# Fitting an antibody to the helices and loops of a PqqD family protein

A surface that mixes exposed hydrocarbon, acidic side chains and open backbone asks several things of a binder at once. The hydrocarbon needs close-fitting cover, while any charge or amide that loses its water needs a new partner. This is the problem posed by a site on a PqqD family protein from Candidatus Thiomargarita nelsonii, approached here with an antibody Fv. None of these binders has been made or assayed, so every structure and binding effect is a prediction.

Target sequence: MKTNKPSRKSDILLQEIGNEVFLYDPSKGNLHVLNPTAILVWNQCDGEHTLTEIEENLRENFQVADEIELHSDVIEIVQNFTELGVLSNNEVING

Starting design: VH: EVQLVESGGGLVQPGGSLRLSCAASGFTFFVYAMSWVRQAPGKGLEWVSVIFVNGNTNYADSVKGRFTISRHNSKNTLYLQMNSLRAEDTAVYYCARGRRRNSVWGQGTTVTVSS VL: DIVMTQSPSFLSASVGDRVTITCRASQGNSKRFAWYQQKPGKAPKLLIYAADKLRSGVPSRFSGSGSGTEFTLTISSLQPEDFATYYCQQESSGSPVTFGQGTKLEIK

Computed backbone of the complex, before any changes:
């Protein structure tokens, strides 16, 4: 699966404007508001972390109990990034 | 550059108080848990306290009731208020990012509790 | 509290040796376990997280393993820059984060 270790496109910017944090896609001119959970997931989308590793990072920082399921939440966030076109699909091939 | 810089250490008498600060830069501070870890002279690392993104806190038993961790997210600053200080609190105090997996550490600030 | 006990407390070894440091937790099954390297006068540096995951930029001669109450850090071929004190760290659900007492590694 190409999305096992999601990776940000290099031209997508994370910008803080006032009290809010946005992804800016200069190719489309779009801004997308991120909540704190999505910001932490975005920071982990570097091509080096599996979805399971991203879940564990959320538990570490947000004090989420082990019995609370996060897998579907992380999948949904990463799928939203994919739908926005801000993740790379071809990073492995560009060697 | 991701960076943590502690300040506020010094010499204080037993029973006194001291407030440590940790300035964060180069990352989105408010989405990370933050910790204090201390190291007494010639001794190992001792976890002191954590503050989570949701504002919940936890403390080592040795400091519970005497120390208070807090943060000011818009200033990218972590704090440790230390009250009723004892000789055994003498240590280098490190600010560290995360509850565990402390991938970012400051260089530490020294607290000496002595008469 | 969970006591983390490292073995050995002190280790003298030669460049090129395979070095093994063990950490035992007094109770619990922690899935959240890390190893740190600390050189004199410096802050600790994270080497291994999640028991066996190597932090980016850490040399591949370092590896971690273990589960339950026993965890191991291995240096497959000791280098001169590896002289340091090594600490294990773990957190059990509902307990404070704890560090081992440290293992000082010196060159022979």

The prefixes H: and L: mark the antibody's heavy and light chains, and residues without a prefix belong to the target. Numbering runs sequentially along each chain, with no special antibody scheme. Each candidate is compared with the parent, meaning the best design so far.

At the start, CDR-H1 covers a hydrophobic patch formed by Val21, Pro36, Ile39 and Leu40. H:Ala33 and H:Val53 hydrogen-bond through their backbones to Asn61, at the end of a helix, and CDR-H2 lies along the following loop at Phe62 and Gln63. Basic residues from CDR-H3 and the light chain face Glu53, Glu56, Glu60 and Asp66.

## H:R100S and L:S93G

With H:R100S and L:S93G, predicted binding is essentially unchanged. H:Arg100 in CDR-H3 forms salt bridges with Glu56 and Glu60, whereas serine holds only Glu60, through side-chain and backbone hydrogen bonds. Position L:93 only grazes the target as either residue.

New hydrogen bonds from H:Asn54 and H:Arg99 may compensate, or the salt bridges may be worth little, as is common for charges exposed to water. The starting design remains the parent.

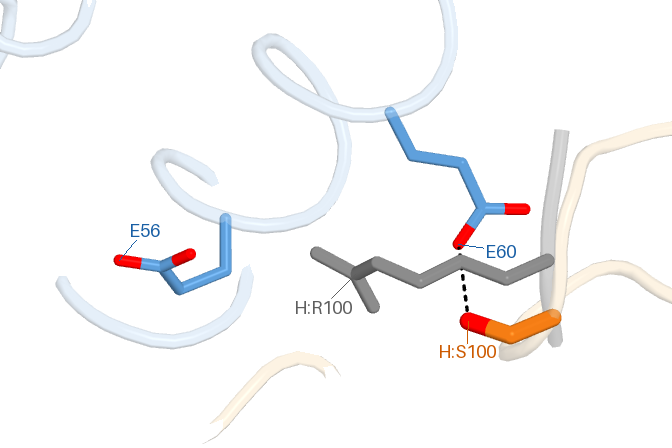
H:R100S beside Glu56 and Glu60, with the old side chain in gray, the new one in orange and target residues in blue. Dashes in these pictures mark polar contacts in a single prediction; only those that persist from model to model count as bonds in the text.

## H:F52L

H:F52L gives a much poorer predicted binder and is dropped. In the parent, the ring of H:Phe52 in CDR-H2 rests against Gln63. The leucine candidate has no reliable modelled placement, so its contacts cannot be read. Since leucine is also hydrophobic, the position probably depends on the ring's size or flat shape.

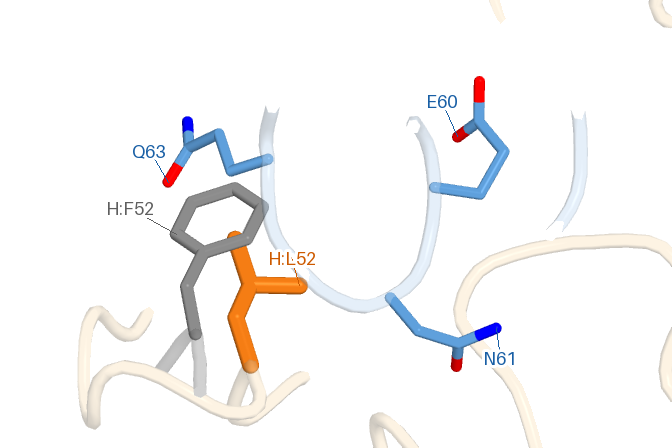
H:F52L with target residues Glu60, Asn61 and Gln63.

## H:V53K and H:R101F

Predicted binding falls sharply with H:V53K and H:R101F, and neither is kept. In the parent, H:Val53 makes a backbone-to-backbone hydrogen bond with Asn61 and nestles against Asn61 and Phe62, while H:Arg101 leans on Glu60.

The candidate cannot be positioned with confidence. A long, charged lysine may suit the valine's niche poorly, and phenylalanine offers a glutamate no polar partner, but either replacement could be responsible.

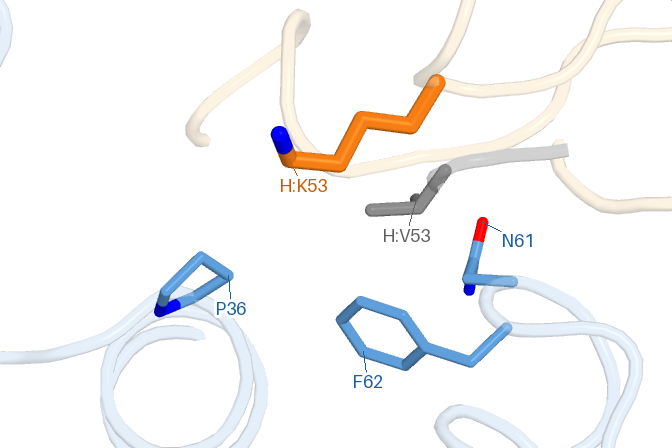
H:V53K with target residues Pro36, Asn61 and Phe62.

## H:F52N

The H:F52N candidate is a far poorer predicted binder, and the parent stands. An amide could in principle hydrogen-bond to Gln63 where the phenyl ring lay, yet no dependable complex emerges. With both leucine and asparagine faring badly on their own, the likely common cause is loss of the broad aromatic face.

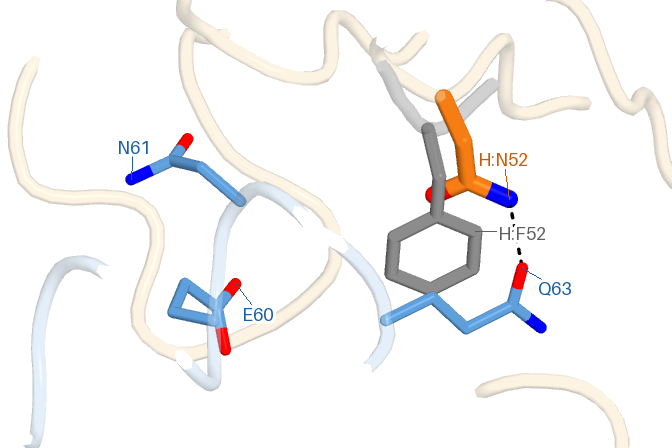
H:F52N near Glu60, Asn61 and Gln63.

## H:R101K and H:N102M

Making H:R101K and H:N102M together leaves predicted binding about level. Lysine keeps the positive charge and exchanges the arginine's contact with Glu60 for a hydrogen bond from its backbone. Neither asparagine nor methionine at H:102 touches the target consistently.

H:Arg99 gains a bond to the Glu60 backbone. H:Arg100 and L:Arg32 lose their salt bridges with Glu56, although L:Arg32 also escapes the like charge of Arg59. Again the Glu56 pairings look dispensable, but the candidate offers no reason to change the parent.

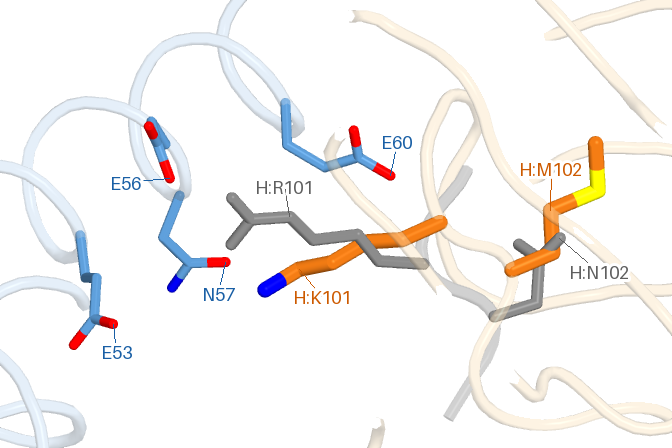
H:R101K and H:N102M with Glu53, Glu56, Asn57 and Glu60.

## H:A33Y and H:V53W

The pair H:A33Y and H:V53W greatly reduces predicted binding and is discarded. Both original residues are small, and both touch Asn61 while hydrogen-bonding to it through their backbones. The candidate yields no trustworthy arrangement of the complex. Backbone bonds require a close approach, which large rings could obstruct, though the effects of the two replacements cannot be separated.

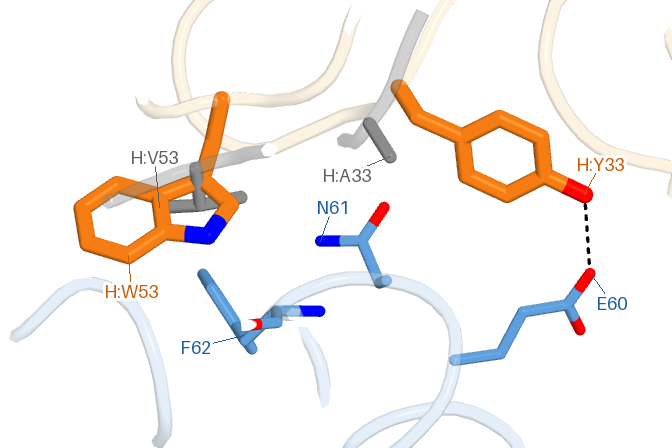
H:A33Y and H:V53W around Glu60, Asn61 and Phe62.

## H:T28R and H:V31N

H:T28R with H:V31N, both in CDR-H1, makes a poorer predicted binder. Arginine leaves the threonine's contact with Ile39 to reach Leu14 and form a salt bridge with Glu16. Where H:Val31 sat against Pro36 and Ile39, asparagine only brushes Ile39, Leu40, Asn43 and Asn61.

H:Phe30 also loses Pro36, H:Tyr32 loses Leu40, and L:Lys53 loses its salt bridge with Glu53. Looser cover of the hydrophobic helix plausibly outweighs the new contacts. Both replacements are left behind.

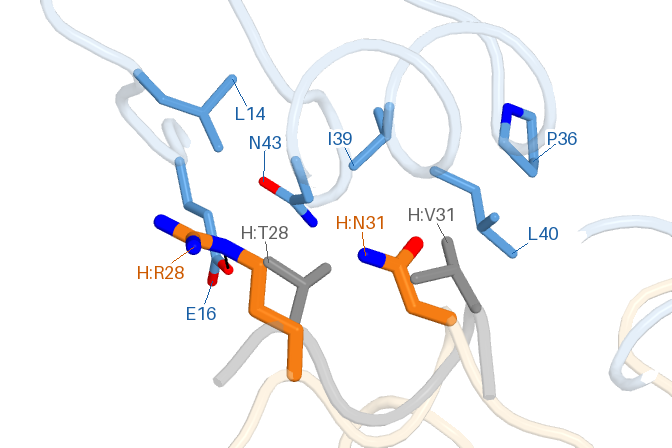
H:T28R and H:V31N with Leu14, Glu16, Pro36, Ile39, Leu40 and Asn43.

## H:V53I

Predicted binding is reduced by H:V53I, so valine stays. Isoleucine preserves the backbone bond to Asn61 and the contacts with Asn61 and Phe62, so the local picture does not explain the result. Farther away, H:Phe30 loses Pro36 and L:Lys53 loses Glu53, while L:Ser93 picks up Ala65. The extra carbon may nudge the whole antibody into a less favorable position.

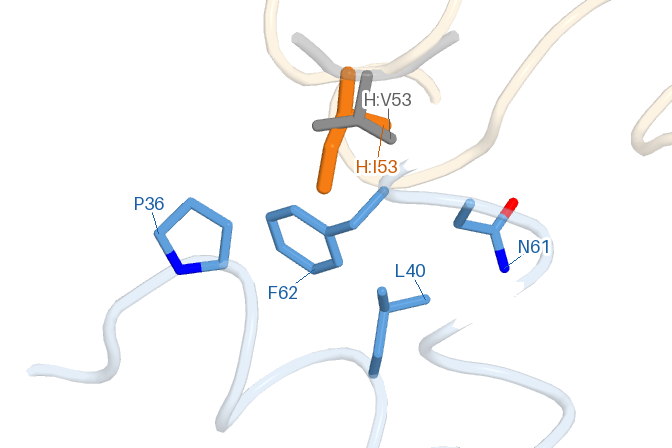
H:V53I among Pro36, Leu40, Asn61 and Phe62.

## H:F30Y and H:R101N

Combining H:F30Y and H:R101N makes no appreciable difference to predicted binding. Tyrosine retains the phenylalanine's contacts with Pro36 and Ile39 but not Val21. The short asparagine only just reaches Glu60, which the arginine lay against. Both positions appear to have some latitude in this parent, which is retained.

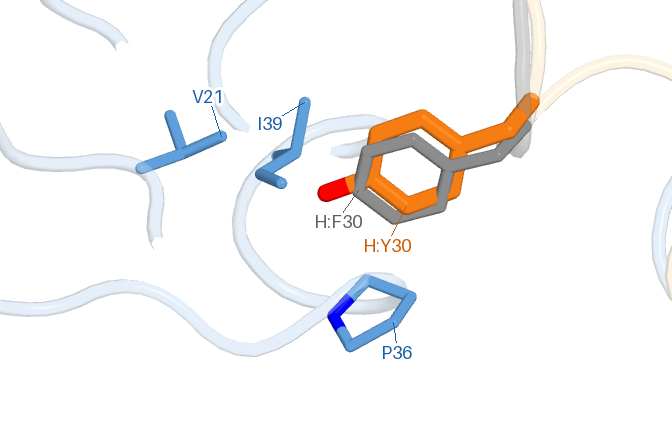
H:F30Y beside Val21, Pro36 and Ile39.

## H:V53L

H:V53L produces a poorer predicted binder and is not adopted. Leucine still touches Asn61 and Phe62, but the backbone hydrogen bond to Asn61 disappears, as do the salt bridges from H:Arg100 to Glu56 and from L:Lys53 to Glu53.

The missing backbone bond cannot be the general explanation, because isoleucine keeps it and also fares worse. Size fits better, since every replacement tried here is larger than valine.

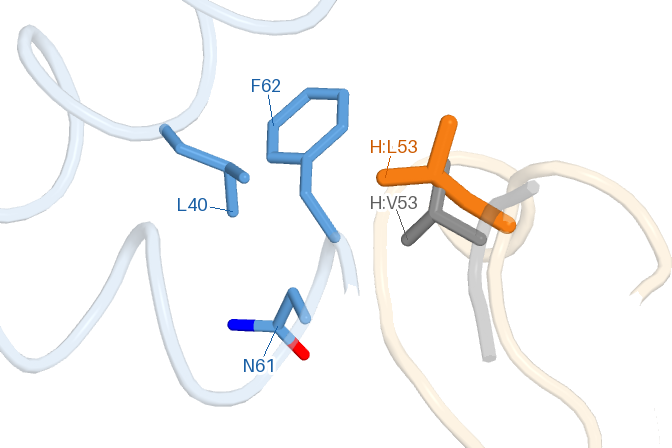
H:V53L with Leu40, Asn61 and Phe62.

## H:T28I and H:F30R

Predicted binding is improved by H:T28I together with H:F30R. Threonine touched only Ile39, whereas isoleucine extends across Leu14, Val21 and Ile39. Arginine gives up the phenylalanine's hydrophobic contacts for a salt bridge with Glu16 and a hydrogen bond to the backbone of Asn19. H:Tyr32 also gains a bond to Asn43, and H:Asn54 one to the Phe62 backbone.

The earlier H:T28R candidate reached Glu16 too, but loosened its cover of the patch. Here one residue seems to take over the hydrophobic job while the other serves the polar rim. Neither can be credited alone, and both enter the new parent.

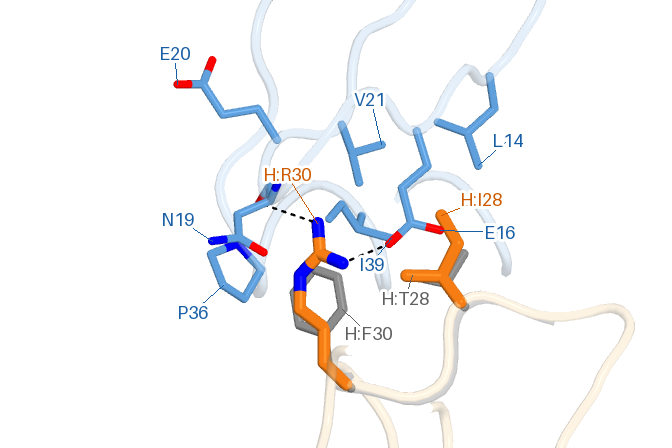
H:T28I and H:F30R with Leu14, Glu16, Asn19, Glu20, Val21, Pro36 and Ile39.

## H:V31P and H:A33Q

Introducing H:V31P and H:A33Q yields a much poorer predicted binder. Proline keeps the valine's contacts with Pro36 and Ile39 and adds Leu40, while glutamine preserves the alanine's interactions with Asn61. Elsewhere, H:Arg99 loses its backbone bond to Glu60 and L:Arg32 its salt bridge with Asp66, though other contacts form.

These shifts hardly explain so large a drop. Proline may strain the loop, or glutamine may crowd Asn61. The parent is kept.

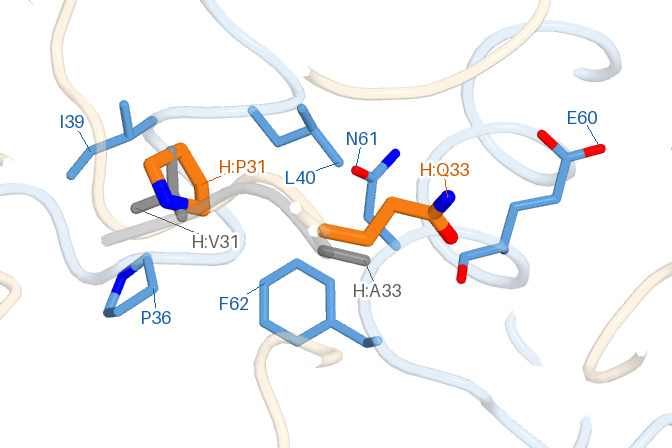
H:V31P and H:A33Q with Pro36, Ile39, Leu40, Glu60, Asn61 and Phe62.

## H:N54Q

H:N54Q gives a better predicted binder and becomes the parent. The asparagine in CDR-H2 hydrogen-bonds to the backbone of Phe62. Glutamine, one methylene longer, bonds instead to the backbone of Gln63 and lies against both residues. H:Phe52 gains contact with Phe62, H:Asn56 settles against Gln63, and H:Arg99 bonds to the Arg59 backbone.

This single replacement accounts for the gain, probably because its extra reach adds surface contact while the amide still finds a partner.

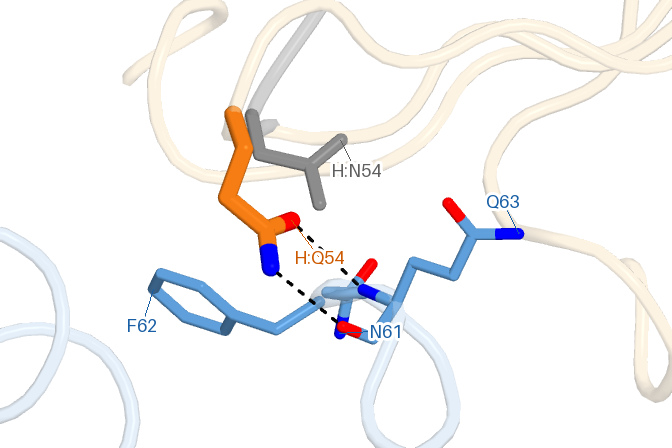
H:N54Q alongside Asn61, Phe62 and Gln63.

## H:V31I and H:F52W

With H:V31I and H:F52W, predicted binding improves, and both are carried forward. In this parent H:Val31 touches Pro36, Ile39 and Leu40, while isoleucine shifts along the helix to Ile39, Leu40 and Asn43. Tryptophan keeps the phenylalanine's contacts with Phe62 and Gln63 and adds Asn61.

H:Arg30 gains Val21 and a bond to the Gly18 backbone, and H:Asn58 bonds to Gln63. In exchange, H:Ile28 loses Val21, and H:Tyr32 loses Leu40 and Asn43. The result fits a preference for an aromatic face at H:52, although the isoleucine could supply some or all of the benefit.

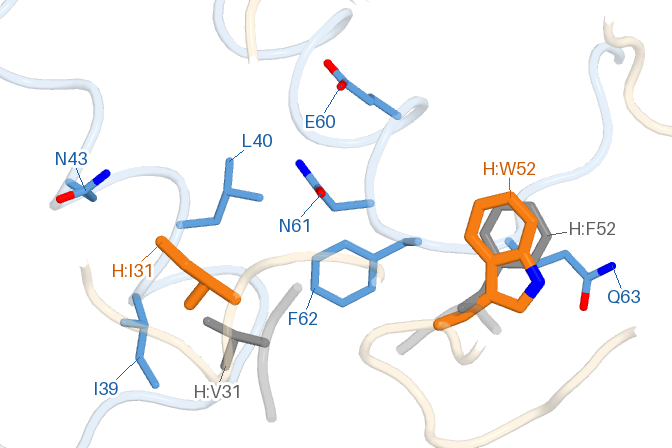
H:V31I and H:F52W with Ile39, Leu40, Asn43, Glu60, Asn61, Phe62 and Gln63.

## H:R101W

H:R101W strongly reduces predicted binding, so arginine stays. In this parent H:Arg101 forms a salt bridge with Glu53, whereas tryptophan makes only a backbone hydrogen bond to Glu60. Hydrogen bonds from H:Arg99 to the Glu60 backbone, H:Asn102 to Asn57 and H:Asn58 to Gln63 vanish, and new contacts at H:Ile28 and H:Arg100 do not compensate.

Charge may be only part of the reason, since asparagine was tolerated here in an earlier pair. A bulky ring probably also disturbs the fit of CDR-H3 against the acidic helix.

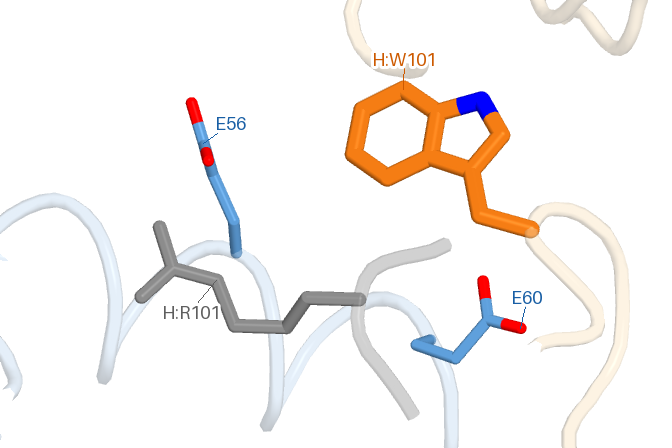
H:R101W near Glu56 and Glu60, with the old binder superimposed on the new pose.

## What the target asks of a binder

The best design overall carries H:T28I, H:F30R, H:V31I, H:F52W and H:N54Q. It is a far better predicted binder than the starting design, and its interface is modelled with confidence.

Final design: VH: EVQLVESGGGLVQPGGSLRLSCAASGFIFRIYAMSWVRQAPGKGLEWVSVIWVQGNTNYADSVKGRFTISRHNSKNTLYLQMNSLRAEDTAVYYCARGRRRNSVWGQGTTVTVSS VL: DIVMTQSPSFLSASVGDRVTITCRASQGNSKRFAWYQQKPGKAPKLLIYAADKLRSGVPSRFSGSGSGTEFTLTISSLQPEDFATYYCQQESSGSPVTFGQGTKLEIK

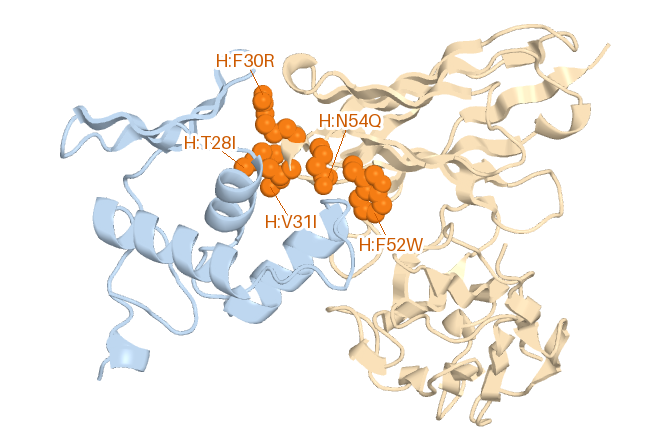
The whole final complex, with the target in pale blue, the binder in pale orange and side chains that differ from the start as orange spheres.

The predictions favor a close fit around Asn61, Phe62 and Gln63. That means an aromatic ring at H:52, valine at H:53 and glutamine at H:54, with H:Asn56 and H:Asn58 bonding to Gln63. Alanine is the safest choice at H:33, although its alternatives were tried only in pairs.

In CDR-H1, they favor branched hydrophobic residues at H:28 and H:31 to cover Leu14, Ile39 and Leu40, combined with arginine at H:30 for Glu16 and the nearby loop backbone. Along the acidic helix, they favor a polar CDR-H3 that hydrogen-bonds to Glu60 and Asn57, with H:Arg101 meeting Glu53. L:Arg32 and L:Ser93 serve Asp66, while salt bridges to Glu56 appear optional.

The predictions argue against a smaller, nonaromatic residue at H:52, enlargement of H:Val53 and a bulky ring at H:101. With less certainty, they also discourage asparagine or proline at H:31 and added bulk at H:33.